Scientist: The target is the polynucleotide kinase PNKP phosphatase domain-containing protein from Alistipes: MKREEEKRIMVVDIDGTISEVGLRRRRLLEQFPVDWEAFYRDNFDDLPKRDVCSFVQFNARRMEVFFCTSRRESVRDKTQKWLLRNLGMQPRDYTLIMRENSDERPEHIQKLDQFFRETTEEERRRVLFVVEDDKTVARMWHQKGFTCFVVR

The starting nanobody, numbered sequentially along its chain, is: DVQLVESGGGLVNPGGSLRLSCAASGRRFRDLSFGWFRQAPGKEREFVVAILWNGKTIDAVSLEGRFTISRDNAKNTVYLQINSLRPEDTAVYYCASTYLASLDREGIEAQFDYWGQGTLVTVSS

Predicted starting complex, target first:
């Protein structure tokens, strides 16, 4: 079997990429001290970004989907429910890579490190593209040799 | 996609102990939640105990702590320790798994997607 016949992988960010977080994130950043724990915890009612969700759903027919998020493992259940509600995807339909509960590093460092820890070289070779909303995170994906599409 | 193989069943004396193993293959063992179920002859399959992906456990209310589940993520293996064995514990024991991060006690069996073939435990009378 040639490797080109295997399903390719789409890596998808959640917050800000497939979910609407703009106003909620802005309100968070205006607080002192900034409560990042609440941001990553209180996301169940975030509305979907319908265009990006449709893009993901369309590609999920032919590609493996990896959600790679800075949401903490403690909200894995809520995240799975959000993905079911808004994309119609069951946990068995994707891989979900999340921030370890104790990891306090900035998103652009933590997310890439976690992705590399939790994927094999074979899986990384199969990544066709990444979908992100944060330009700093996208730059890190590019530095690691991945194609990354930035959505707004 | 996930394959589960139970082992460790056999004939034991009343009052004894037994440890069952469930070897899991497939992707991302660390993301799986696991459960043990059992089915005695002529009875419906019943929930025994579960362990979530994060290590939290859920016990069947009626089993009085004689059944302990554990997991070893390095070995991709889940264990069931059965203590103080009784003749009524005679059953086929099944390992099951799911990527669900939480489980409801109501309808718990239907929440598991992958099942092993089972291993027979016989407690002599």
């Amino acid at each position: 079997m040639k490797r080109e016949e295997e399903k390719r992988i789409m890596v998808v960010d959640i917050d800000g990429t497939i979910s609407e977080v703009g106003l909620r994130r802005r309100r968070l950043l205006e607080q002192f001290p900034v409560d990042w724990e609440a941001f990553y915890r209180d996301n169940f009612d975030d509305l979907p970004k319908r265009d990006v969700c449709s893009f993901v759903q369309f590609n999920a027919r032919r590609m493996e989907v990896f959600f790679c998020t800075s949401r903490r493992e403690s909200v894995r259940d809520k995240t799975q429910k959000w993905l079911l509600r808004n994309l119609g995807m069951q946990p068995r339909d994707y891989t979900l890579i999340m921030r370890e509960n104790s990891d306090e590093r900035p998103e652009h460092i933590q997310k890439l490190d976690q992705f590399f820890r939790e994927t094999t070289e074979e899986e990384r070779r199969r990544v066709l593209f990444v979908v992100e909303d944060d330009k700093t995170v996208a730059r890190m994906w590019h530095q690691k040799g991945f194609t990354c599409f930035v959505v707004r | 996609d996930v394959q589960l193989v139970e082992s460790g069943g056999g004939l034991v004396n009343p009052g004894g102990s037994l440890r069952l193993s469930c070897a899991a293959s497939g992707r991302r063992f660390r993301d799986l939640s696991f459960g043990w179920f059992r089915q005695a002859p002529g009875k419906e399959r019943e929930f025994v105990v579960a362990i979530l992906w994060n290590g939290k456990t859920i016990d069947a209310v009626s089993l009085e702590g004689r059944f302990t589940i554990s997991r070893d993520n390095a070995k991709n293996t889940v264990y069931l320790q059965i203590n103080s064995l009784r003749p009524e514990d005679t059953a086929v024991y099944y390992c099951a798994s799911t990527y669900l991060a939480s489980l409801d006690r109501e309808g718990i069996e239907a929440q598991f997607d992958y099942w092993g073939q089972g291993t027979l435990v016989t407690v002599s009378s």

Colleague: All structures and binding outcomes here come from computation, not measurement.

Scientist: What happens when the binder's CDR3 takes the swap Tyr99 to Leu?

Colleague: Predicted affinity stays about level, so the starting design remains the baseline. Like tyrosine, leucine rests against the target's Pro91 and Arg92 and hydrogen-bonds through its backbone to Gln80. An aromatic ring appears dispensable for that job.

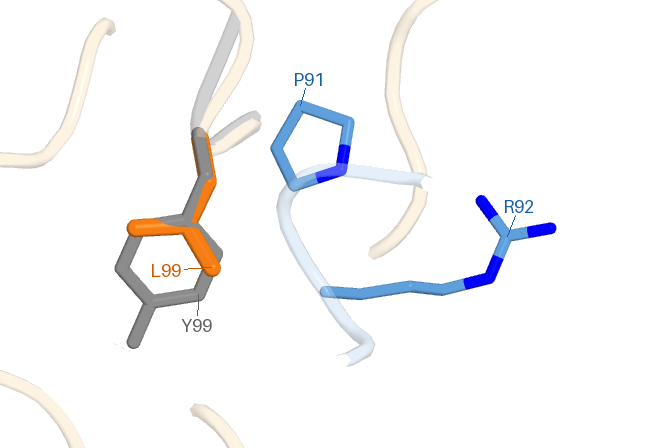
Tyr99 to Leu beside the target's Pro91 and Arg92, with the old side chain gray, the new one orange and target residues blue. Only one of the repeated predictions is pictured each time, with dashes for its possible hydrogen bonds; the text follows the consensus of the predictions, so the two can differ.

Scientist: And Arg30 to Phe, in the binder's CDR1?

Colleague: The modelled interface deteriorates. Arginine lies against the target's Glu118 and forms a salt bridge with it, while phenylalanine only grazes it. The missing positive charge is the likely cost.

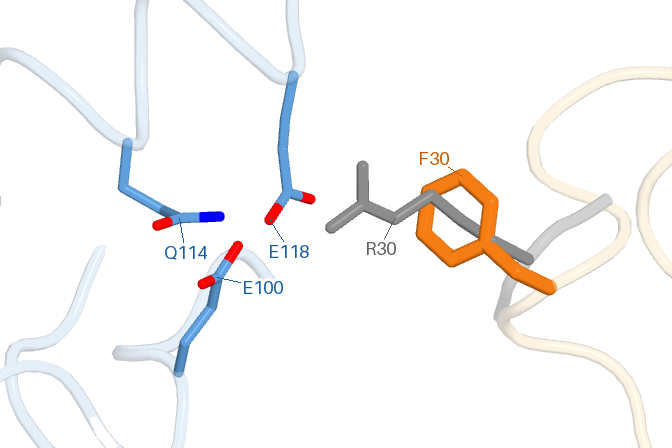
Arg30 to Phe near the target's Glu100, Gln114 and Glu118.

Scientist: What about its neighbour, Asp31 to Tyr?

Colleague: Predicted affinity increases, and this mutant becomes the baseline. Aspartate pairs with the target's Arg76 but also sits near the negative Glu118. Tyrosine lies against both and hydrogen-bonds to Glu73 and Glu118, so removing repulsion and adding contact probably outweigh the lost salt bridge. The binder's Arg28 also shifts its salt bridge from Glu118 to Glu123.

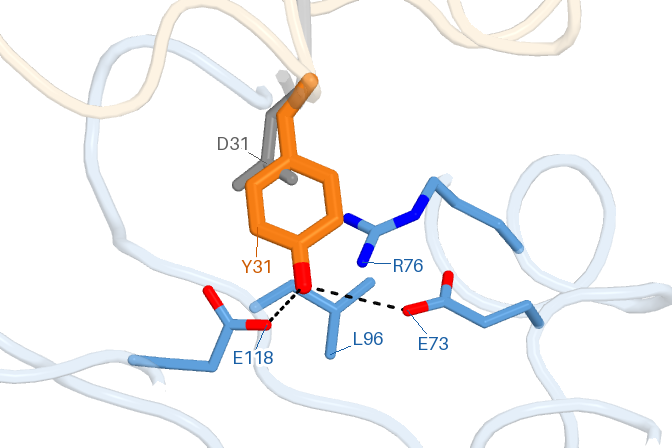
Asp31 to Tyr among the target's Glu73, Arg76, Leu96 and Glu118.

Scientist: With Tyr31 in place, how does Arg28 to Tyr fare in the same loop?

Colleague: The modelled interface deteriorates sharply. Arginine lies across the target's Phe66 and Thr95, hydrogen-bonds to the backbone of Glu118 and pairs with Glu123. The mutant cannot be placed reliably on the target, which suggests that these contacts help anchor the nanobody.

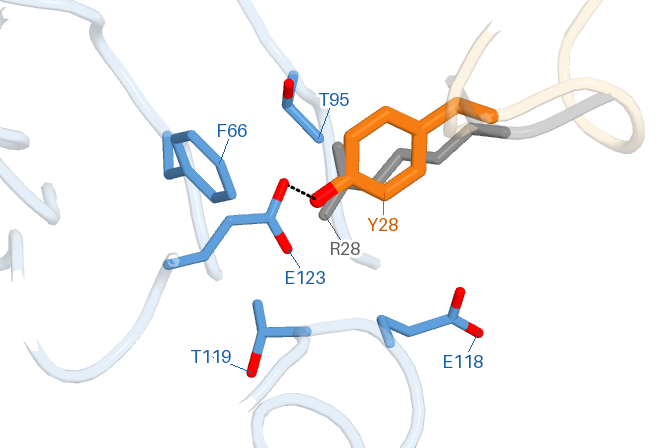
Arg28 to Tyr with the target's Phe66, Thr95, Glu118, Thr119 and Glu123.

Scientist: And one position earlier, Arg27 to Ile?

Colleague: There is little change in predicted affinity, and the baseline stands. Arginine's salt bridge to the target's Glu123 gives way to a glancing contact, and the binder's Tyr31 loses its hydrogen bond to Glu73 and its packing against Glu118. That salt bridge seems expendable, perhaps because Arg28 also engages Glu123.

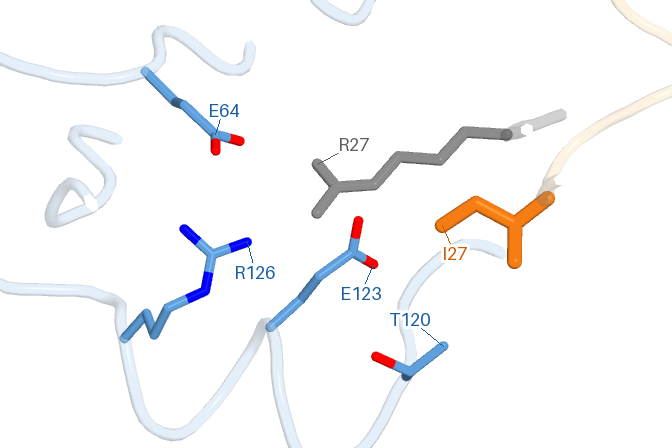
Arg27 to Ile near the target's Glu64, Thr120, Glu123 and Arg126.

Scientist: Back in CDR3, what does Tyr99 to Gln do?

Colleague: Predicted affinity decreases steeply. Glutamine keeps the backbone hydrogen bond to the target's Gln80 and still meets Pro91. The binder's Arg27 loses its salt bridge, but that also happens with Leu99 at no apparent cost. The contacts leave the drop unexplained, though a polar amide may cover proline less favorably than a hydrophobic group.

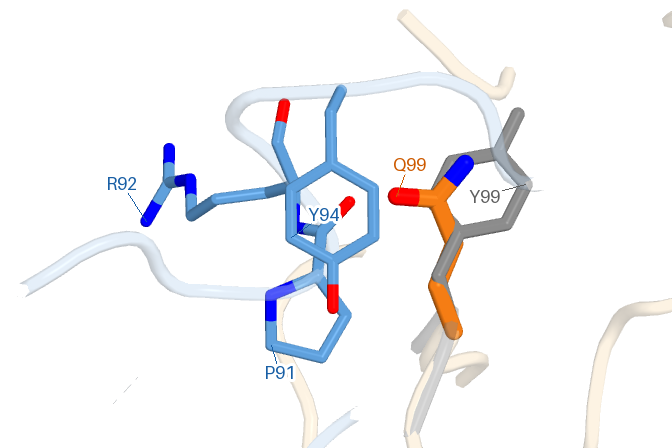
Tyr99 to Gln beside the target's Pro91, Arg92 and Tyr94.

Scientist: How about Leu100 to Ile, next door?

Colleague: The modelled interface holds roughly steady, and Leu100 stays. Both hydrophobic isomers sit against the target's Pro91. The binder's Ser102 loses its hydrogen bond to Asp77, with no evident net penalty.

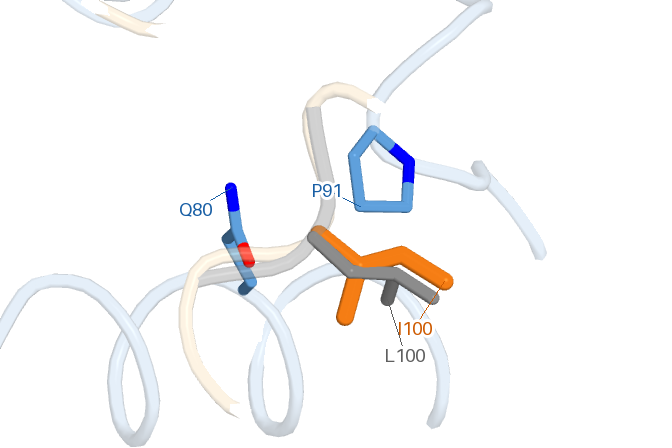
Leu100 to Ile by the target's Gln80 and Pro91.

Scientist: Further along CDR3, what comes of Asp113 to Ser?

Colleague: This mutant's predicted affinity decreases. Aspartate nestles against the target's Arg92 and forms a salt bridge. Small, neutral serine hardly reaches it, so the charge pairing probably matters.

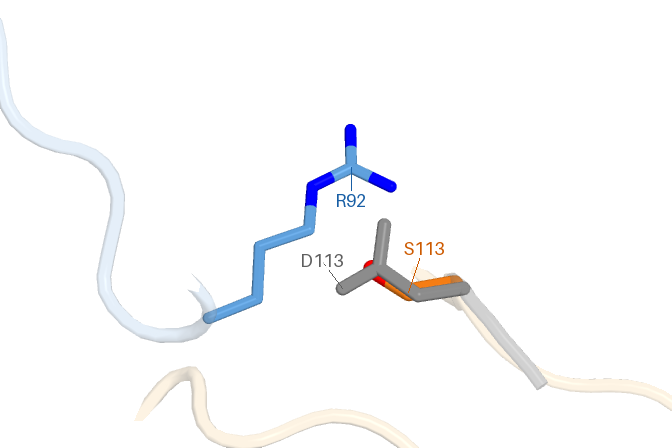
Asp113 to Ser facing the target's Arg92.

Scientist: What if the binder's Arg28 goes to Met?

Colleague: The modelled interface deteriorates greatly. Methionine retains contact with the target's Thr95, but loses Phe66, the Glu118 backbone hydrogen bond and the Glu123 salt bridge. A long, flexible chain seems insufficient without arginine's charged, hydrogen-bonding tip.

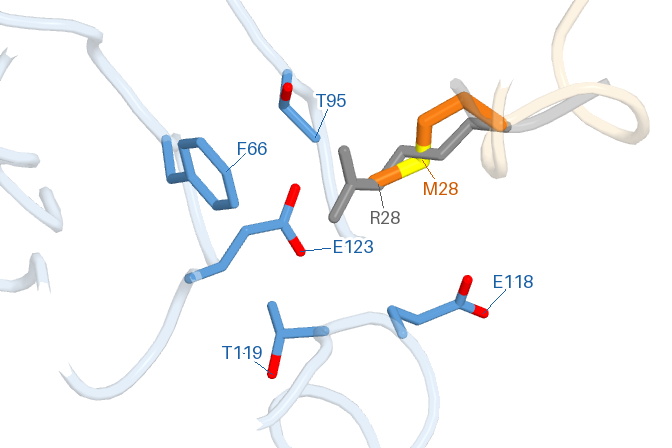
Arg28 to Met with the target's Phe66, Thr95, Glu118, Thr119 and Glu123.

Scientist: And Asp113 to Tyr in the binder?

Colleague: That brings a large decrease in predicted affinity. Tyrosine lies against the target's Arg92 and hydrogen-bonds to it, but the salt bridge is gone, as is the bond from the binder's Tyr31 to Glu73. Together with serine, this suggests that a neutral partner cannot replace the negative charge.

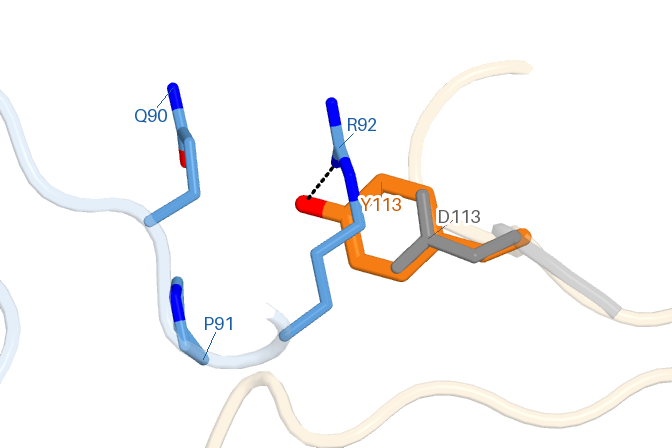
Asp113 to Tyr near the target's Gln90, Pro91 and Arg92.

Scientist: What happens with Arg27 to Pro, Arg30 to Phe and Asp113 to Glu together?

Colleague: The modelled interface deteriorates severely. Neither Pro27 nor Phe30 keeps a stable hold on the target, removing salt bridges to Glu123 from position 27 and to Glu73 and Glu118 from position 30. The binder's Glu113 preserves the pairing with Arg92. Phe30 is unfavorable alone in the starting design and may contribute, but these swaps cannot be separated.

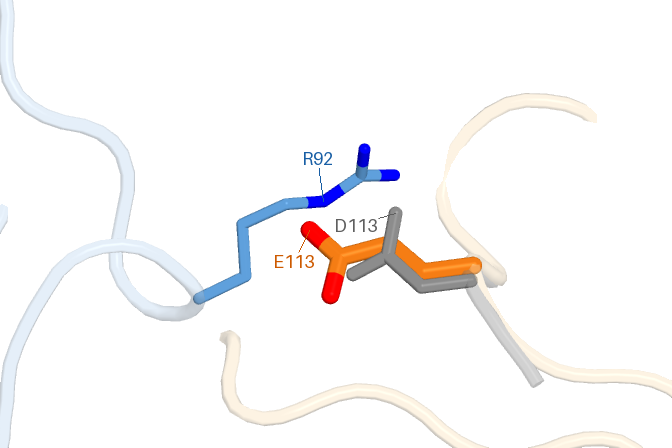
Asp113 to Glu, one of this mutant's swaps, facing the target's Arg92.

Scientist: In the binder's CDR2, what about Trp53 to Ala?

Colleague: Predicted affinity is essentially unchanged, and the baseline stays. Tryptophan covers the target's Glu73 and Arg76, whereas alanine makes no lasting contact. The binder also loses Arg27's salt bridge and Tyr31's bond to Glu73. Despite its size, the ring apparently adds little overall.

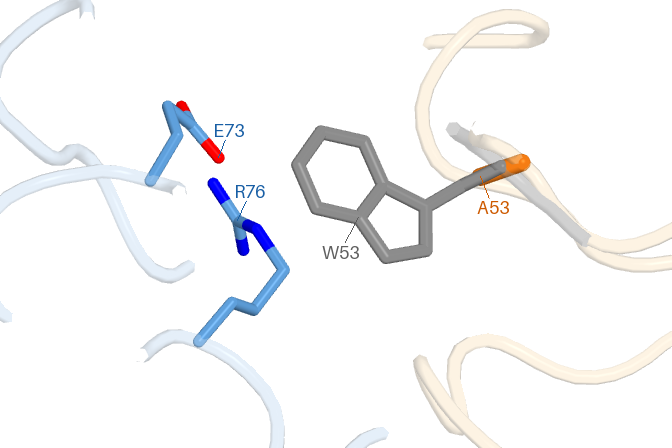
Trp53 to Ala beside the target's Glu73 and Arg76.

Scientist: And a mutant combining Trp53 to Asp, Ala101 to His and Asp113 to Glu?

Colleague: Predicted affinity decreases drastically, and no dependable bound arrangement emerges. In the baseline, CDR3's Ala101 sits against the target's Arg76 and Asp77, with its backbone bonded to Gln80. Histidine might crowd that spot, and Asp53 might repel the target's Glu73, but no swap can be singled out.

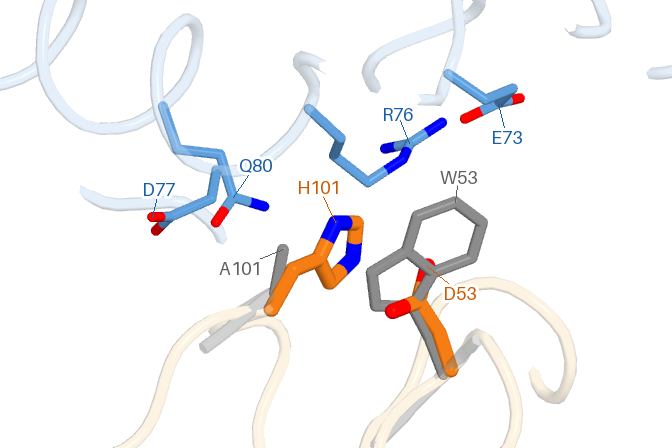
Ala101 to His and Trp53 to Asp, laid onto the baseline's pose, with the target's Glu73, Arg76, Asp77 and Gln80.

Scientist: What about Trp53 to His and Tyr99 to Trp, with Tyr114 to Glu in CDR3?

Colleague: The modelled interface improves, and all three swaps enter the baseline. His53 keeps contact with the target's Arg76 but leaves Glu73, as does the binder's Tyr31. Trp99 keeps the Gln80 backbone bond and extends from Pro91 onto Arg92. Tyr114 only brushes Arg92, and its replacement has no consistent partner. The broader ring at 99 could help, but the credit belongs to the combination.

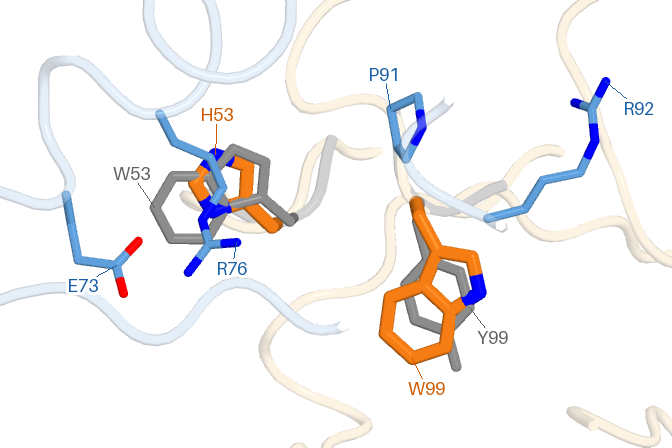
Tyr99 to Trp and Trp53 to His with the target's Glu73, Arg76, Pro91 and Arg92.

Scientist: On that baseline, how does Arg27 to Leu do?

Colleague: Predicted affinity increases, so Leu27 is carried forward. Arginine pairs with the target's Glu123 but also lies near the positive Arg126. Leucine avoids that repulsion and settles against Thr120. Since isoleucine removes the charge without a gain on the earlier baseline, leucine's shape or the intervening swaps probably matter too.

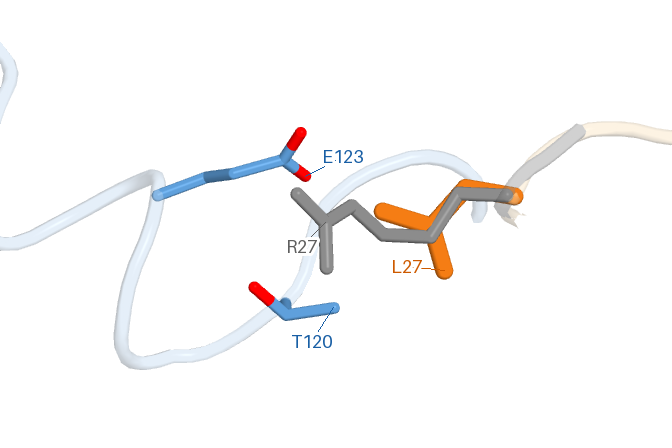
Arg27 to Leu near the target's Thr120 and Glu123.

Scientist: And Arg30 to Met, in the same loop?

Colleague: Here the modelled interface deteriorates. Methionine finds no firm contact where arginine bridges the target's Glu73 and Glu118. The binder's Tyr31 regains its bond to Glu73, which does not compensate. As with phenylalanine, a hydrophobic residue seems poorly suited to these acids.

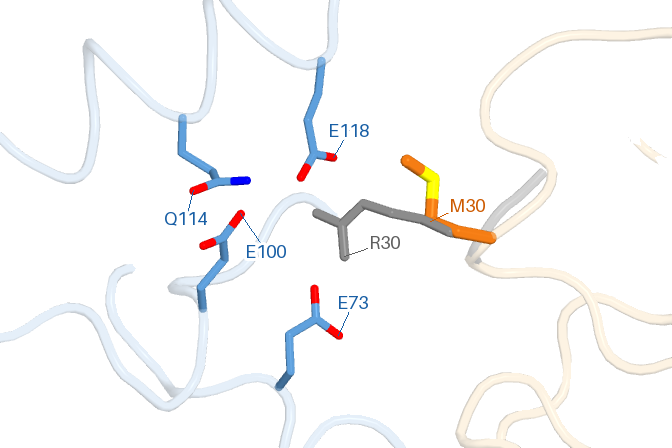
Arg30 to Met among the target's Glu73, Glu100, Gln114 and Glu118.

Scientist: What follows from Tyr31 to Thr, Leu100 to Phe and Asp113 to Tyr together?

Colleague: Predicted affinity decreases markedly. Thr31 keeps the target's Arg76 but loses Glu118, Phe100 still meets Pro91, and Tyr113 touches Arg92 without a salt bridge. The binder's Leu27 adds contact with Thr119. Tyr113 is a plausible cause, being costly alone on an earlier baseline, but the other swaps' effects are unresolved.

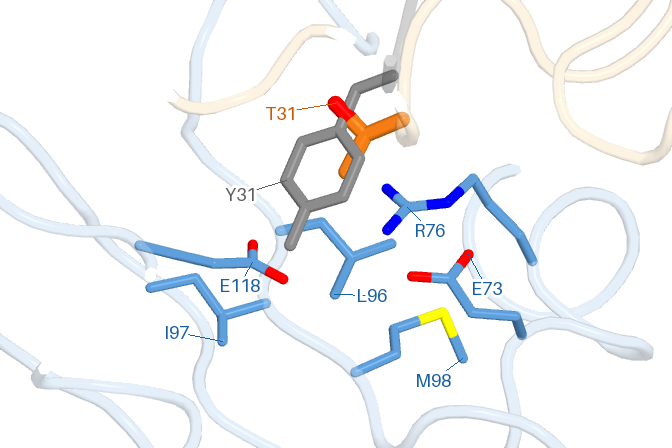
Tyr31 to Thr with the target's Glu73, Arg76, Leu96, Ile97, Met98 and Glu118.

Scientist: Which design comes out best overall?

Colleague: The one carrying Arg27 to Leu, Asp31 to Tyr, Trp53 to His, Tyr99 to Trp and Tyr114 to Glu. Its modelled interface improves greatly over the start and is predicted with confidence: DVQLVESGGGLVNPGGSLRLSCAASGLRFRYLSFGWFRQAPGKEREFVVAILHNGKTIDAVSLEGRFTISRDNAKNTVYLQINSLRPEDTAVYYCASTWLASLDREGIEAQFDEWGQGTLVTVSS

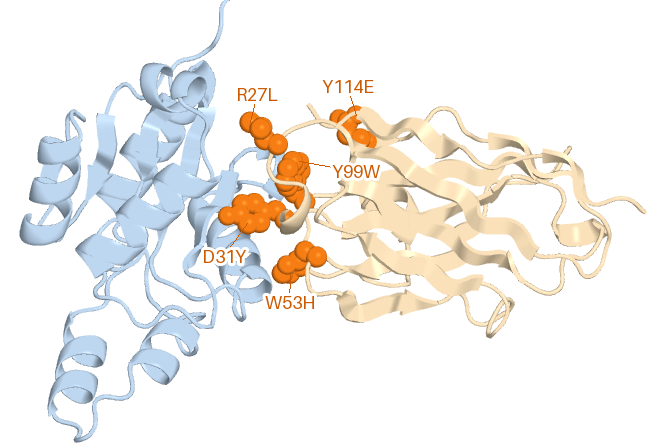
The final complex, with the target pale blue, the binder pale orange and side chains that differ from the start as orange spheres.

Scientist: So what does this target want from a binder?

Colleague: The predictions favor three charged anchors on the binder: Arg28 reaching across the target's Phe66 and Thr95 to Glu123, Arg30 between Glu73 and Glu118, and Asp113 against Arg92. Around them, they favor tyrosine at binder position 31, spanning the target's Arg76 and Glu118, leucine at 27 against Thr120, and hydrophobic side chains at 99 and 100 over Pro91. The binder's Ala101 and Ser102 meet the target helix bearing Asp77 and Gln80, though neither is changed alone, while position 53 tolerates a much smaller residue.

The predictions weigh against neutral replacements at the three anchors, an acid at 31 beside the target's Glu118, and glutamine at 99.